# Tuning a nanobody against a DUF3892 protein

The target is a bacterial DUF3892 domain-containing protein.

Target sequence: MADVQVTCINKPHRDSKHESITHLGGTTWRWPRQDVVDSINAKTNTFYTLVDGKRANVGVVDGPNGQYLRTYADGVWNDNLLALPECSA

Starting nanobody: EVQLQESGGGLVQAGGSLRLSCAASGRTFSIIIVGWFRQAPGKEREFVAEISWKTGSTYYADSVKGRFTISRDNAKNTVYLQMNSLKPEDTAVYYCAAETRLPGEYDYWGQGTQVTVSS

Here is the predicted structure of the unmutated complex.
């Protein structure tokens, strides 16, 4: 099990919501959202962001159109994933 | 529990093309990423290209962008590397590899296939 920093995402548009994130990644990796969701649910890895030096954990949210990802810190959901730059193509 | 077998290597003239195949078997449902790597004599192994197993999303090393194309055929559990506009510096043993568990860590590797590009 690794505790993996997420430093980039992919989404269709800059104004896209959390449900539209298609990939998460770091310097040497980029996974489709579903593989990250599956990894969290199976407890095989944990994922986090660092924004302004503050850690927030990536968690799975059950939405009306299926599961998606958001960050949380101190028991509160936040939008740190949407603040990340696009992963390079 | 995943096995990878490369094929399609050989000798080709500079400017020519070659297509490599990476056939996957075993627990292929566990594959997240398939990548191609290469190693020339006396050099360290280097990343060439990768593809997301489920989505088909791709990423390329700068040295091969525009010349190489990675693709997949889900029905055959096979990933391809189409190599065009080949140069002598592309000469290497090419390996396919898979990530199945840890982001950024390839845990299964093929045996390699030789590509030789003559000038």
């Amino acid at each position: 099990m690794a505790d993996v920093q997420v430093t980039c995402i992919n989404k269709p548009h800059r104004d896209s919501k959390h449900e539209s994130i298609t990939h998460l990644g770091g310097t040497t990796w980029r996974w489709p959202r579903q593989d990250v969701v599956d990894s969290i649910n199976a407890k095989t890895n944990t994922f986090y962001t660092l924004v302004d030096g503050k850690r927030a954990n990536v968690g799975v949210v059950d939405g009306p159109n299926g599961q998606y990802l958001r960050t949380y810190a101190d028991g509160v959901w936040n939008d740190n994933l949407l603040a990340l730059p696009e992963c390079s193509a | 529990e995943v096995q990878l077998q490369e094929s399609g290597g050989g000798l080709v003239q500079a400017g020519g093309s070659l297509r490599l195949s990476c056939a996957a078997s075993g627990r292929t449902f566990s594959i997240i990423i398939v990548g191609w790597f290469r190693q020339a004599p006396g050099k360290e192994r280097e990343f060439v290209a990768e593809i997301s197993w489920k989505t088909g999303s791709t990423y390329y090393a700068d040295s091969v962008k525009g010349r190489f194309t990675i693709s997949r055929d889900n029905a055959k559990n096979t990933v391809y590397l189409q190599m065009n506009s080949l140069k002598p510096e592309d000469t290497a043993v090419y390996y396919c590899a898979a990530e199945t568990r840890l982001p950024g860590e390839y845990d299964y590797w093929g045996q390699g296939t030789q590509v030789t590009v003559s000038s």

Every structure and outcome here comes from computation rather than measurement.

## Step 1: Lys54 to Gln

Problem: The starting nanobody is our template, meaning the best design so far, and residues are numbered sequentially along each chain. Its Lys54, in the CDR2 loop, lies against target Asp35 and forms a salt bridge with it. For predicted binding, is Lys54 to Gln an improvement or a regression?

Solution: A large regression, so the template stays. The variant has no reliable bound pose. Glutamine is neutral, which suggests that the positive charge facing Asp35 matters.

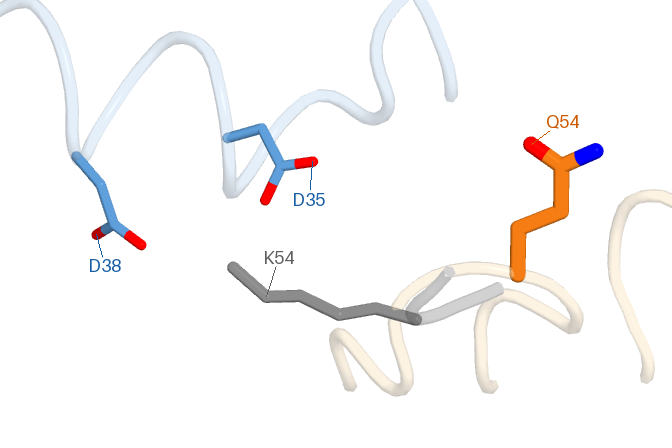
Lys54 to Gln, with the old side chain in gray, the new one in orange, and target Asp35 and Asp38 in blue. In every panel, a dashed line is a polar contact in that particular model; the text counts only contacts that most of the models share.

## Step 2: Ser57 to Arg

Problem: Binder Ser57, in CDR2, hydrogen-bonds to target Arg30. After Ser57 to Arg, how well is the nanobody expected to bind?

Solution: Probably far less well, and serine stays. The predicted placement becomes uncertain. A long, positive side chain may crowd this spot and repel Arg30.

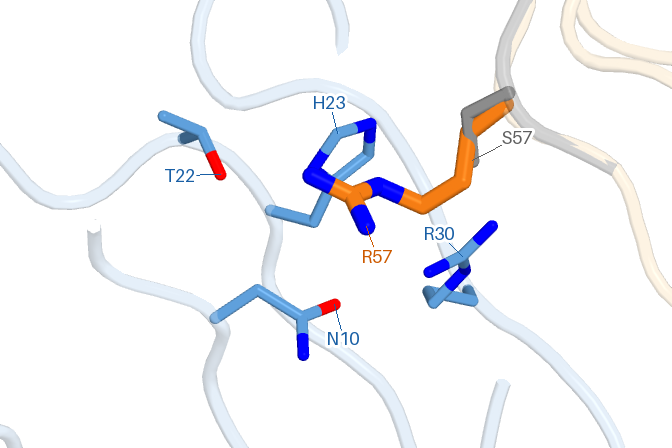
Ser57 to Arg, overlaid on the template's pose, with target Asn10, Thr22, His23 and Arg30.

## Step 3: Ser52 to Tyr and Pro103 to Leu

Problem: Ser52 in CDR2 touches target Pro32, while Pro103 in CDR3 nestles among target Val4, Trp29, Trp31 and Phe47. Do Ser52 to Tyr and Pro103 to Leu make a worse predicted binder?

Solution: Yes, far worse, and neither is kept. No convincing complex emerges. Both swaps add bulk at existing contacts, but this step cannot separate their effects.

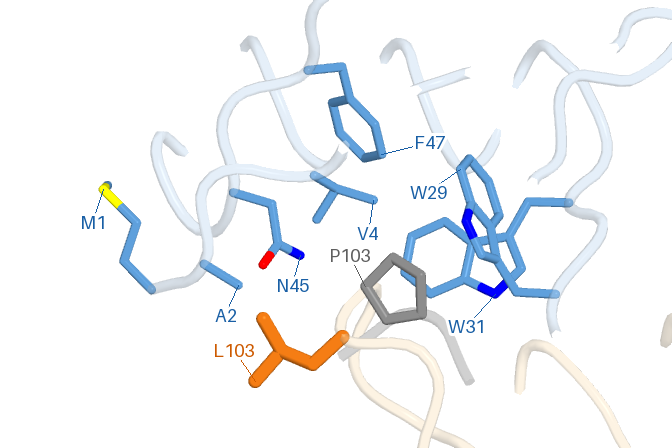
Pro103 to Leu, overlaid on the template's pose, with target residues including Val4, Trp29, Trp31 and Phe47.

## Step 4: Ile33 to Gln and Arg101 to Ser

Problem: Ile33 in CDR1 rests on target Trp31, and Arg101 in CDR3 makes a backbone hydrogen bond to target Asn45. After Ile33 to Gln and Arg101 to Ser, does predicted binding go down?

Solution: Yes, sharply, so the template stands. The new contacts are too uncertain to read. Losing a nonpolar partner for Trp31 is a plausible cause, though either swap could contribute.

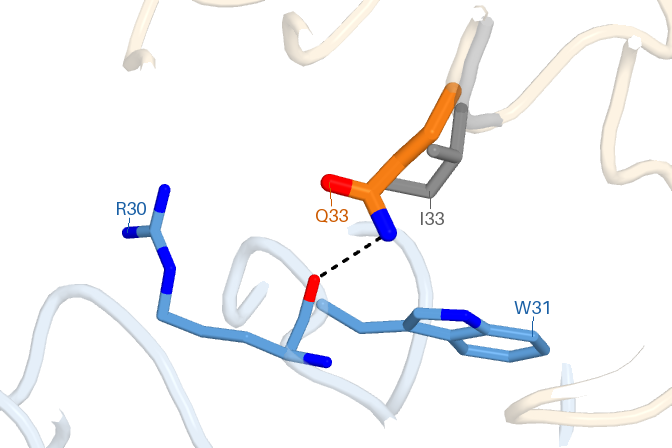
Ile33 to Gln, with target Arg30 and Trp31.

## Step 5: Arg101 to Lys

Problem: Arg101 to Lys keeps the positive charge on the binder residue whose backbone bonds to target Asn45. Should this swap be avoided?

Solution: Not necessarily; it is predicted to be neutral, and the template keeps arginine. Lysine makes the same bond, as is reasonable for a main-chain contact.

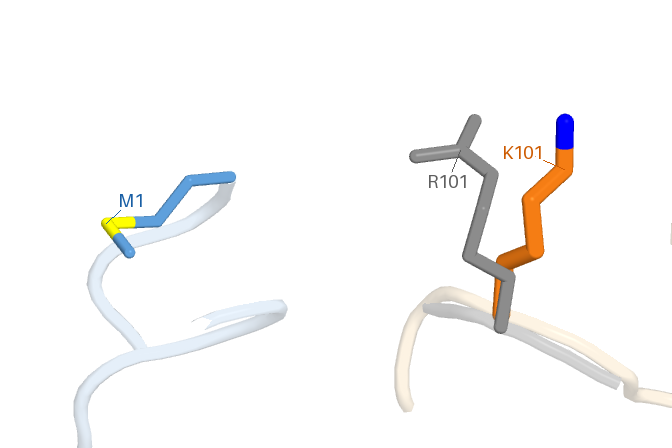
Arg101 to Lys, with target Met1.

## Step 6: Pro103 to Leu

Problem: Binder Pro103 meets Val4, Trp29, Trp31 and Phe47, all on the target's strands. Is Pro103 to Leu alone a predicted improvement or a regression?

Solution: A large regression, and proline stays. This swap is enough to leave the pose unresolved. Since leucine is also nonpolar, the patch probably needs proline's compact shape or its restraint on the loop.

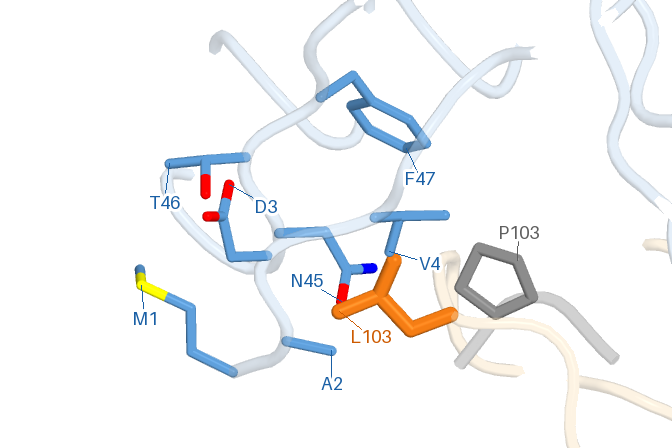
Pro103 to Leu, overlaid on the template's pose, with target residues including Val4, Asn45 and Phe47.

## Step 7: Glu99 to Ala

Problem: Glu99 in CDR3 hydrogen-bonds to target Trp31. After Glu99 to Ala, how well is the nanobody expected to bind?

Solution: Probably much less well, so the swap is dropped. No dependable pose is found. Tryptophan's ring NH is a hydrogen-bond donor, and alanine likely leaves it without an acceptor.

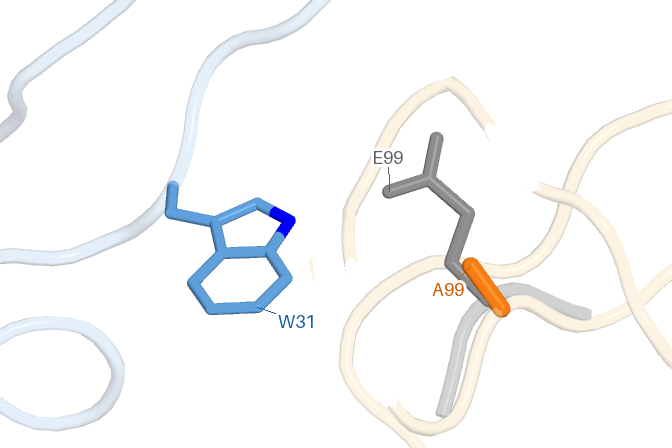
Glu99 to Ala, overlaid on the template's pose, with target Trp31.

## Step 8: Ile32 to Leu and Pro103 to Lys

Problem: Ile32 in CDR1 touches target Trp31 and Asp35, and binder Pro103 occupies the target's aromatic patch. Do Ile32 to Leu and Pro103 to Lys make a worse predicted binder?

Solution: Yes, by a wide margin, and both are discarded. The nanobody cannot be placed with confidence. Burying lysine's charge among nonpolar groups is probably costly, although leucine's share is unknown.

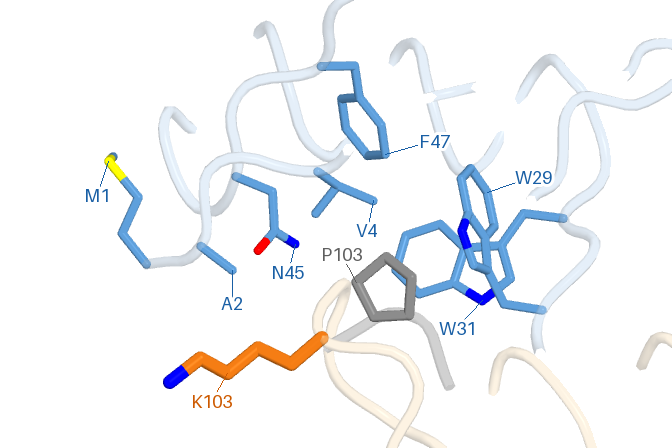
Pro103 to Lys, overlaid on the template's pose, with target residues including Val4, Trp29, Trp31 and Phe47.

## Step 9: Ser57 to Arg and Arg101 to Phe

Problem: Binder Ser57 bonds to target Arg30, and the backbone of binder Arg101 to target Asn45. After Ser57 to Arg and Arg101 to Phe, does predicted binding fall?

Solution: Yes, steeply, leaving the template unchanged. The pose is again unreliable. Ser57 to Arg does similar damage alone in step 2, so it could explain the whole loss.

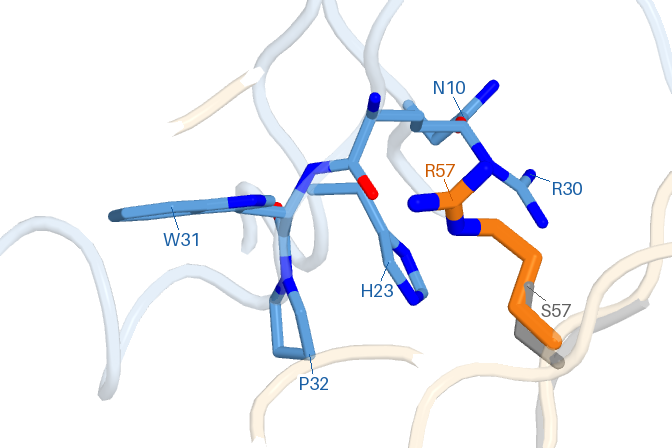
Ser57 to Arg, overlaid on the template's pose, with target residues including His23, Arg30 and Pro32.

## Step 10: Tyr59 to Arg

Problem: Tyr59 in CDR2 leans on Ala89, the target's last residue. Should Tyr59 to Arg be avoided?

Solution: No, it boosts predicted binding and joins the template. Arginine still touches Ala89, so the contacts do not explain the gain. Attraction to the chain's terminal carboxylate is one possibility.

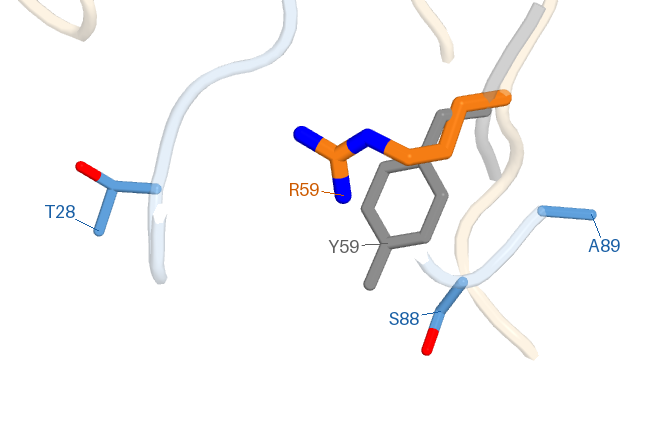
Tyr59 to Arg, with target Thr28, Ser88 and Ala89.

## Step 11: Leu102 to Thr

Problem: Leu102 in CDR3 only grazes target Ala2, Trp31 and Asn45. For predicted binding, is Leu102 to Thr an improvement or a regression?

Solution: An improvement, and it is carried forward. Threonine brushes the same residues, while binder Arg59 eases off target Ala89. The contacts offer no clear reason, though a smaller, polar side chain may suit this lightly engaged position.

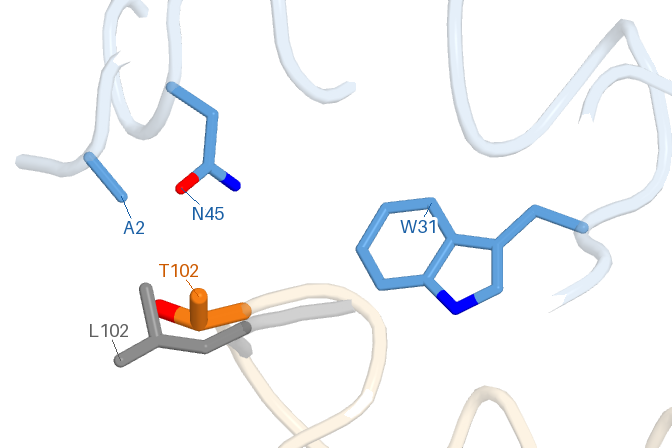
Leu102 to Thr, with target Ala2, Trp31 and Asn45.

## Step 12: Thr55 to Val and Glu99 to Gln

Problem: Thr55 in CDR2 sits against target Pro32, and binder Glu99 bonds to target Trp31. After Thr55 to Val and Glu99 to Gln, how well is the nanobody expected to bind?

Solution: Probably far better, and both swaps enter the template. Each retains its contact, and binder Ser57 now presses against target His23.

Both swaps roughly preserve shape while changing chemistry. Valine replaces a hydroxyl with a methyl, which may suit proline's nonpolar ring. Glutamine can accept the hydrogen bond without the cost of burying a charge. Either or both could account for the gain.

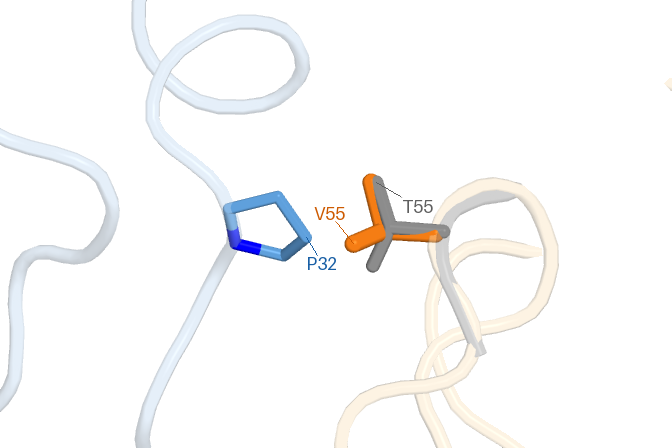
Thr55 to Val, with target Pro32.

## Step 13: Arg59 to Gly and Pro103 to Met

Problem: Binder Arg59 now skims target Thr28, Arg30 and Ala89, while binder Pro103 remains in the aromatic patch. Do Arg59 to Gly and Pro103 to Met make a worse predicted binder?

Solution: Yes, much worse, and neither is adopted. No trustworthy pose remains. Flexible methionine probably cannot stand in for proline's ring, though glycine may also loosen CDR2.

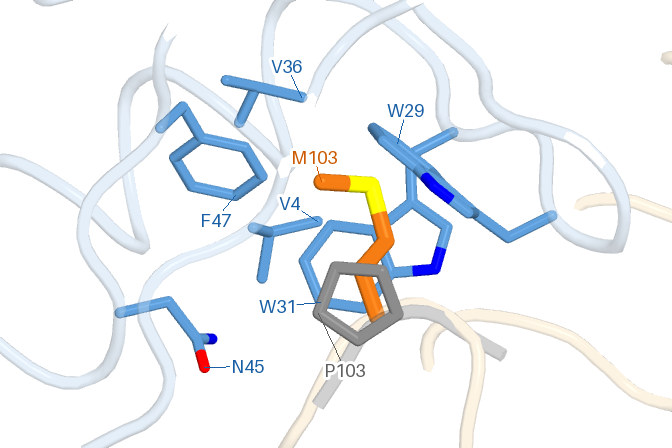
Pro103 to Met, overlaid on the template's pose, with target residues including Val4, Trp29, Trp31 and Phe47.

## Step 14: Ile32 to Val

Problem: Binder Ile32 lies against target Trp31 and the helix residue Asp35. After Ile32 to Val, does predicted binding go down?

Solution: No, it stays about level, and the template keeps isoleucine. Valine holds the same contacts, and binder Arg59 settles against target Arg30. Isoleucine's extra carbon seems dispensable.

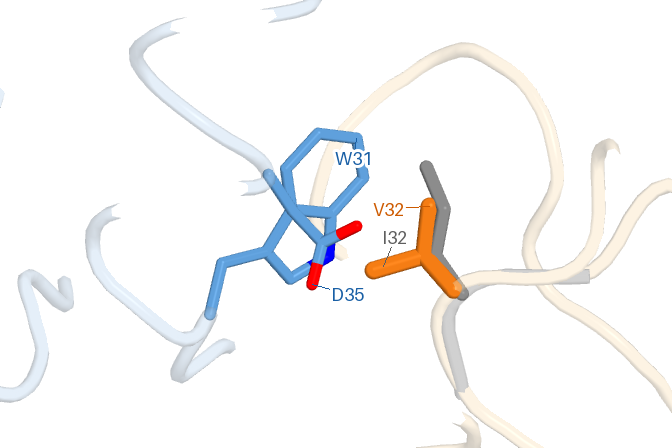
Ile32 to Val, with target Trp31 and Asp35.

## Step 15: Ile33 to Tyr

Problem: Binder Ile33 makes a nonpolar contact with target Trp31. Should Ile33 to Tyr be avoided?

Solution: Yes, predicted binding drops heavily, so isoleucine stays. Tyrosine touches target Trp31 and Pro32 and hydrogen-bonds to the backbone of target Arg30. However, binder Ser52 loses its packing against Pro32, as does binder Ser57 against target His23. The larger ring may wedge CDR2 away, costing more than its own contacts provide.

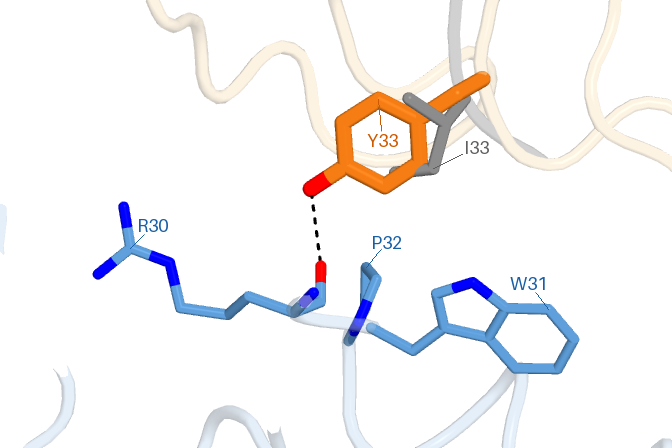
Ile33 to Tyr, with target Arg30, Trp31 and Pro32.

## Step 16: Arg59 to Asp and Gly104 to His

Problem: Binder Arg59 lightly touches target Thr28, Arg30 and Ala89, and Gly104 in CDR3 just reaches target Thr28, Trp29 and Trp31. Is Arg59 to Asp with Gly104 to His a predicted improvement or a regression?

Solution: A large regression, and the template holds. The bound arrangement becomes doubtful. Aspartate may repel the target's terminal carboxylate, or histidine may crowd the loop beside binder Pro103; neither is tested alone.

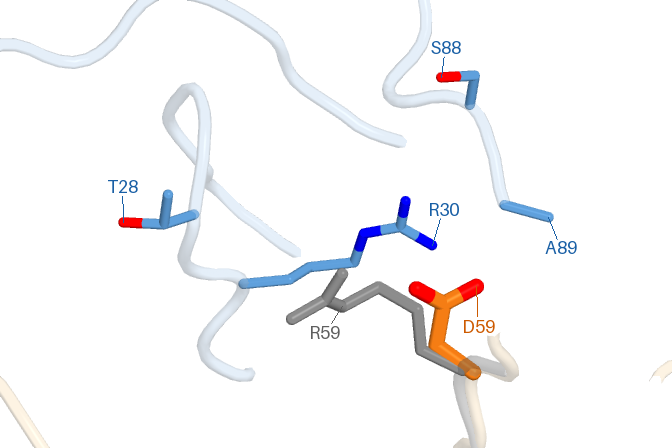
Arg59 to Asp, overlaid on the template's pose, with target Thr28, Arg30, Ser88 and Ala89.

## Step 17: Arg101 to Phe

Problem: Binder Arg101 now rests against target Thr44 as well as making its backbone bond to Asn45. After Arg101 to Phe, how well is the nanobody expected to bind?

Solution: Probably about as well as before, and arginine is retained. Phenylalanine preserves these contacts, and binder Thr102 gains a hydrogen bond to target Asn45. The backbone seems to matter more than the side chain here, which also points to Ser57 to Arg as the trouble in step 9.

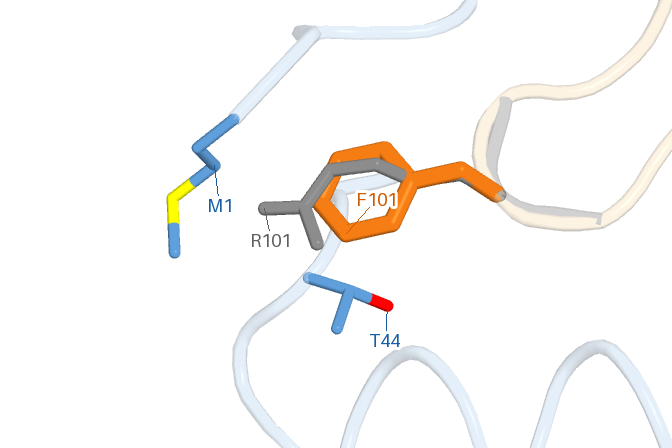
Arg101 to Phe, with target Met1 and Thr44.

## The resulting design

The best design is the template from step 12, carrying Thr55 to Val, Tyr59 to Arg, Glu99 to Gln and Leu102 to Thr. It is predicted to bind far better than the starting nanobody, with a confidently modelled interface.

Final sequence: EVQLQESGGGLVQAGGSLRLSCAASGRTFSIIIVGWFRQAPGKEREFVAEISWKVGSTRYADSVKGRFTISRDNAKNTVYLQMNSLKPEDTAVYYCAAQTRTPGEYDYWGQGTQVTVSS

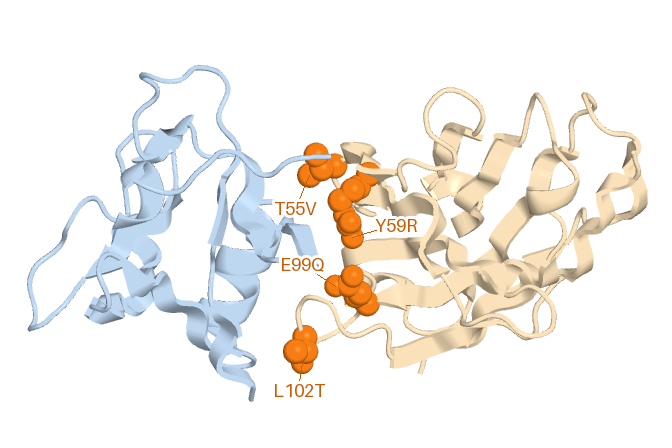
The whole final complex, with the target in pale blue, the binder in pale orange, and side chains that differ from the start as orange spheres.

## What this target wants from a binder

The predictions favor a close fit around target Trp31. Binder Pro103 sits between that ring and target Val4, Trp29 and Phe47, and every variant replacing it fares far worse. Binder positions 32 and 33 suit branched, nonpolar side chains: isoleucine or valine at 32, and isoleucine at 33. Position 99 appears to need a hydrogen-bond acceptor for Trp31, with glutamine favored when accompanied by Val55.

In CDR2, the predictions favor positive Lys54 opposite target Asp35, compact Ser52 and Val55 against target Pro32, and small, polar Ser57, which ends up hydrogen-bonded to target His23. At the margins, binder Arg59 and Thr102 each help, while position 101 keeps its backbone bond to target Asn45 with arginine, lysine or phenylalanine.

The predictions argue against replacing binder Pro103, removing the charge at 54 or the acceptor at 99, and putting arginine at 57 or tyrosine at 33. At the core of this interface, they favor adjusting polarity while preserving size and shape.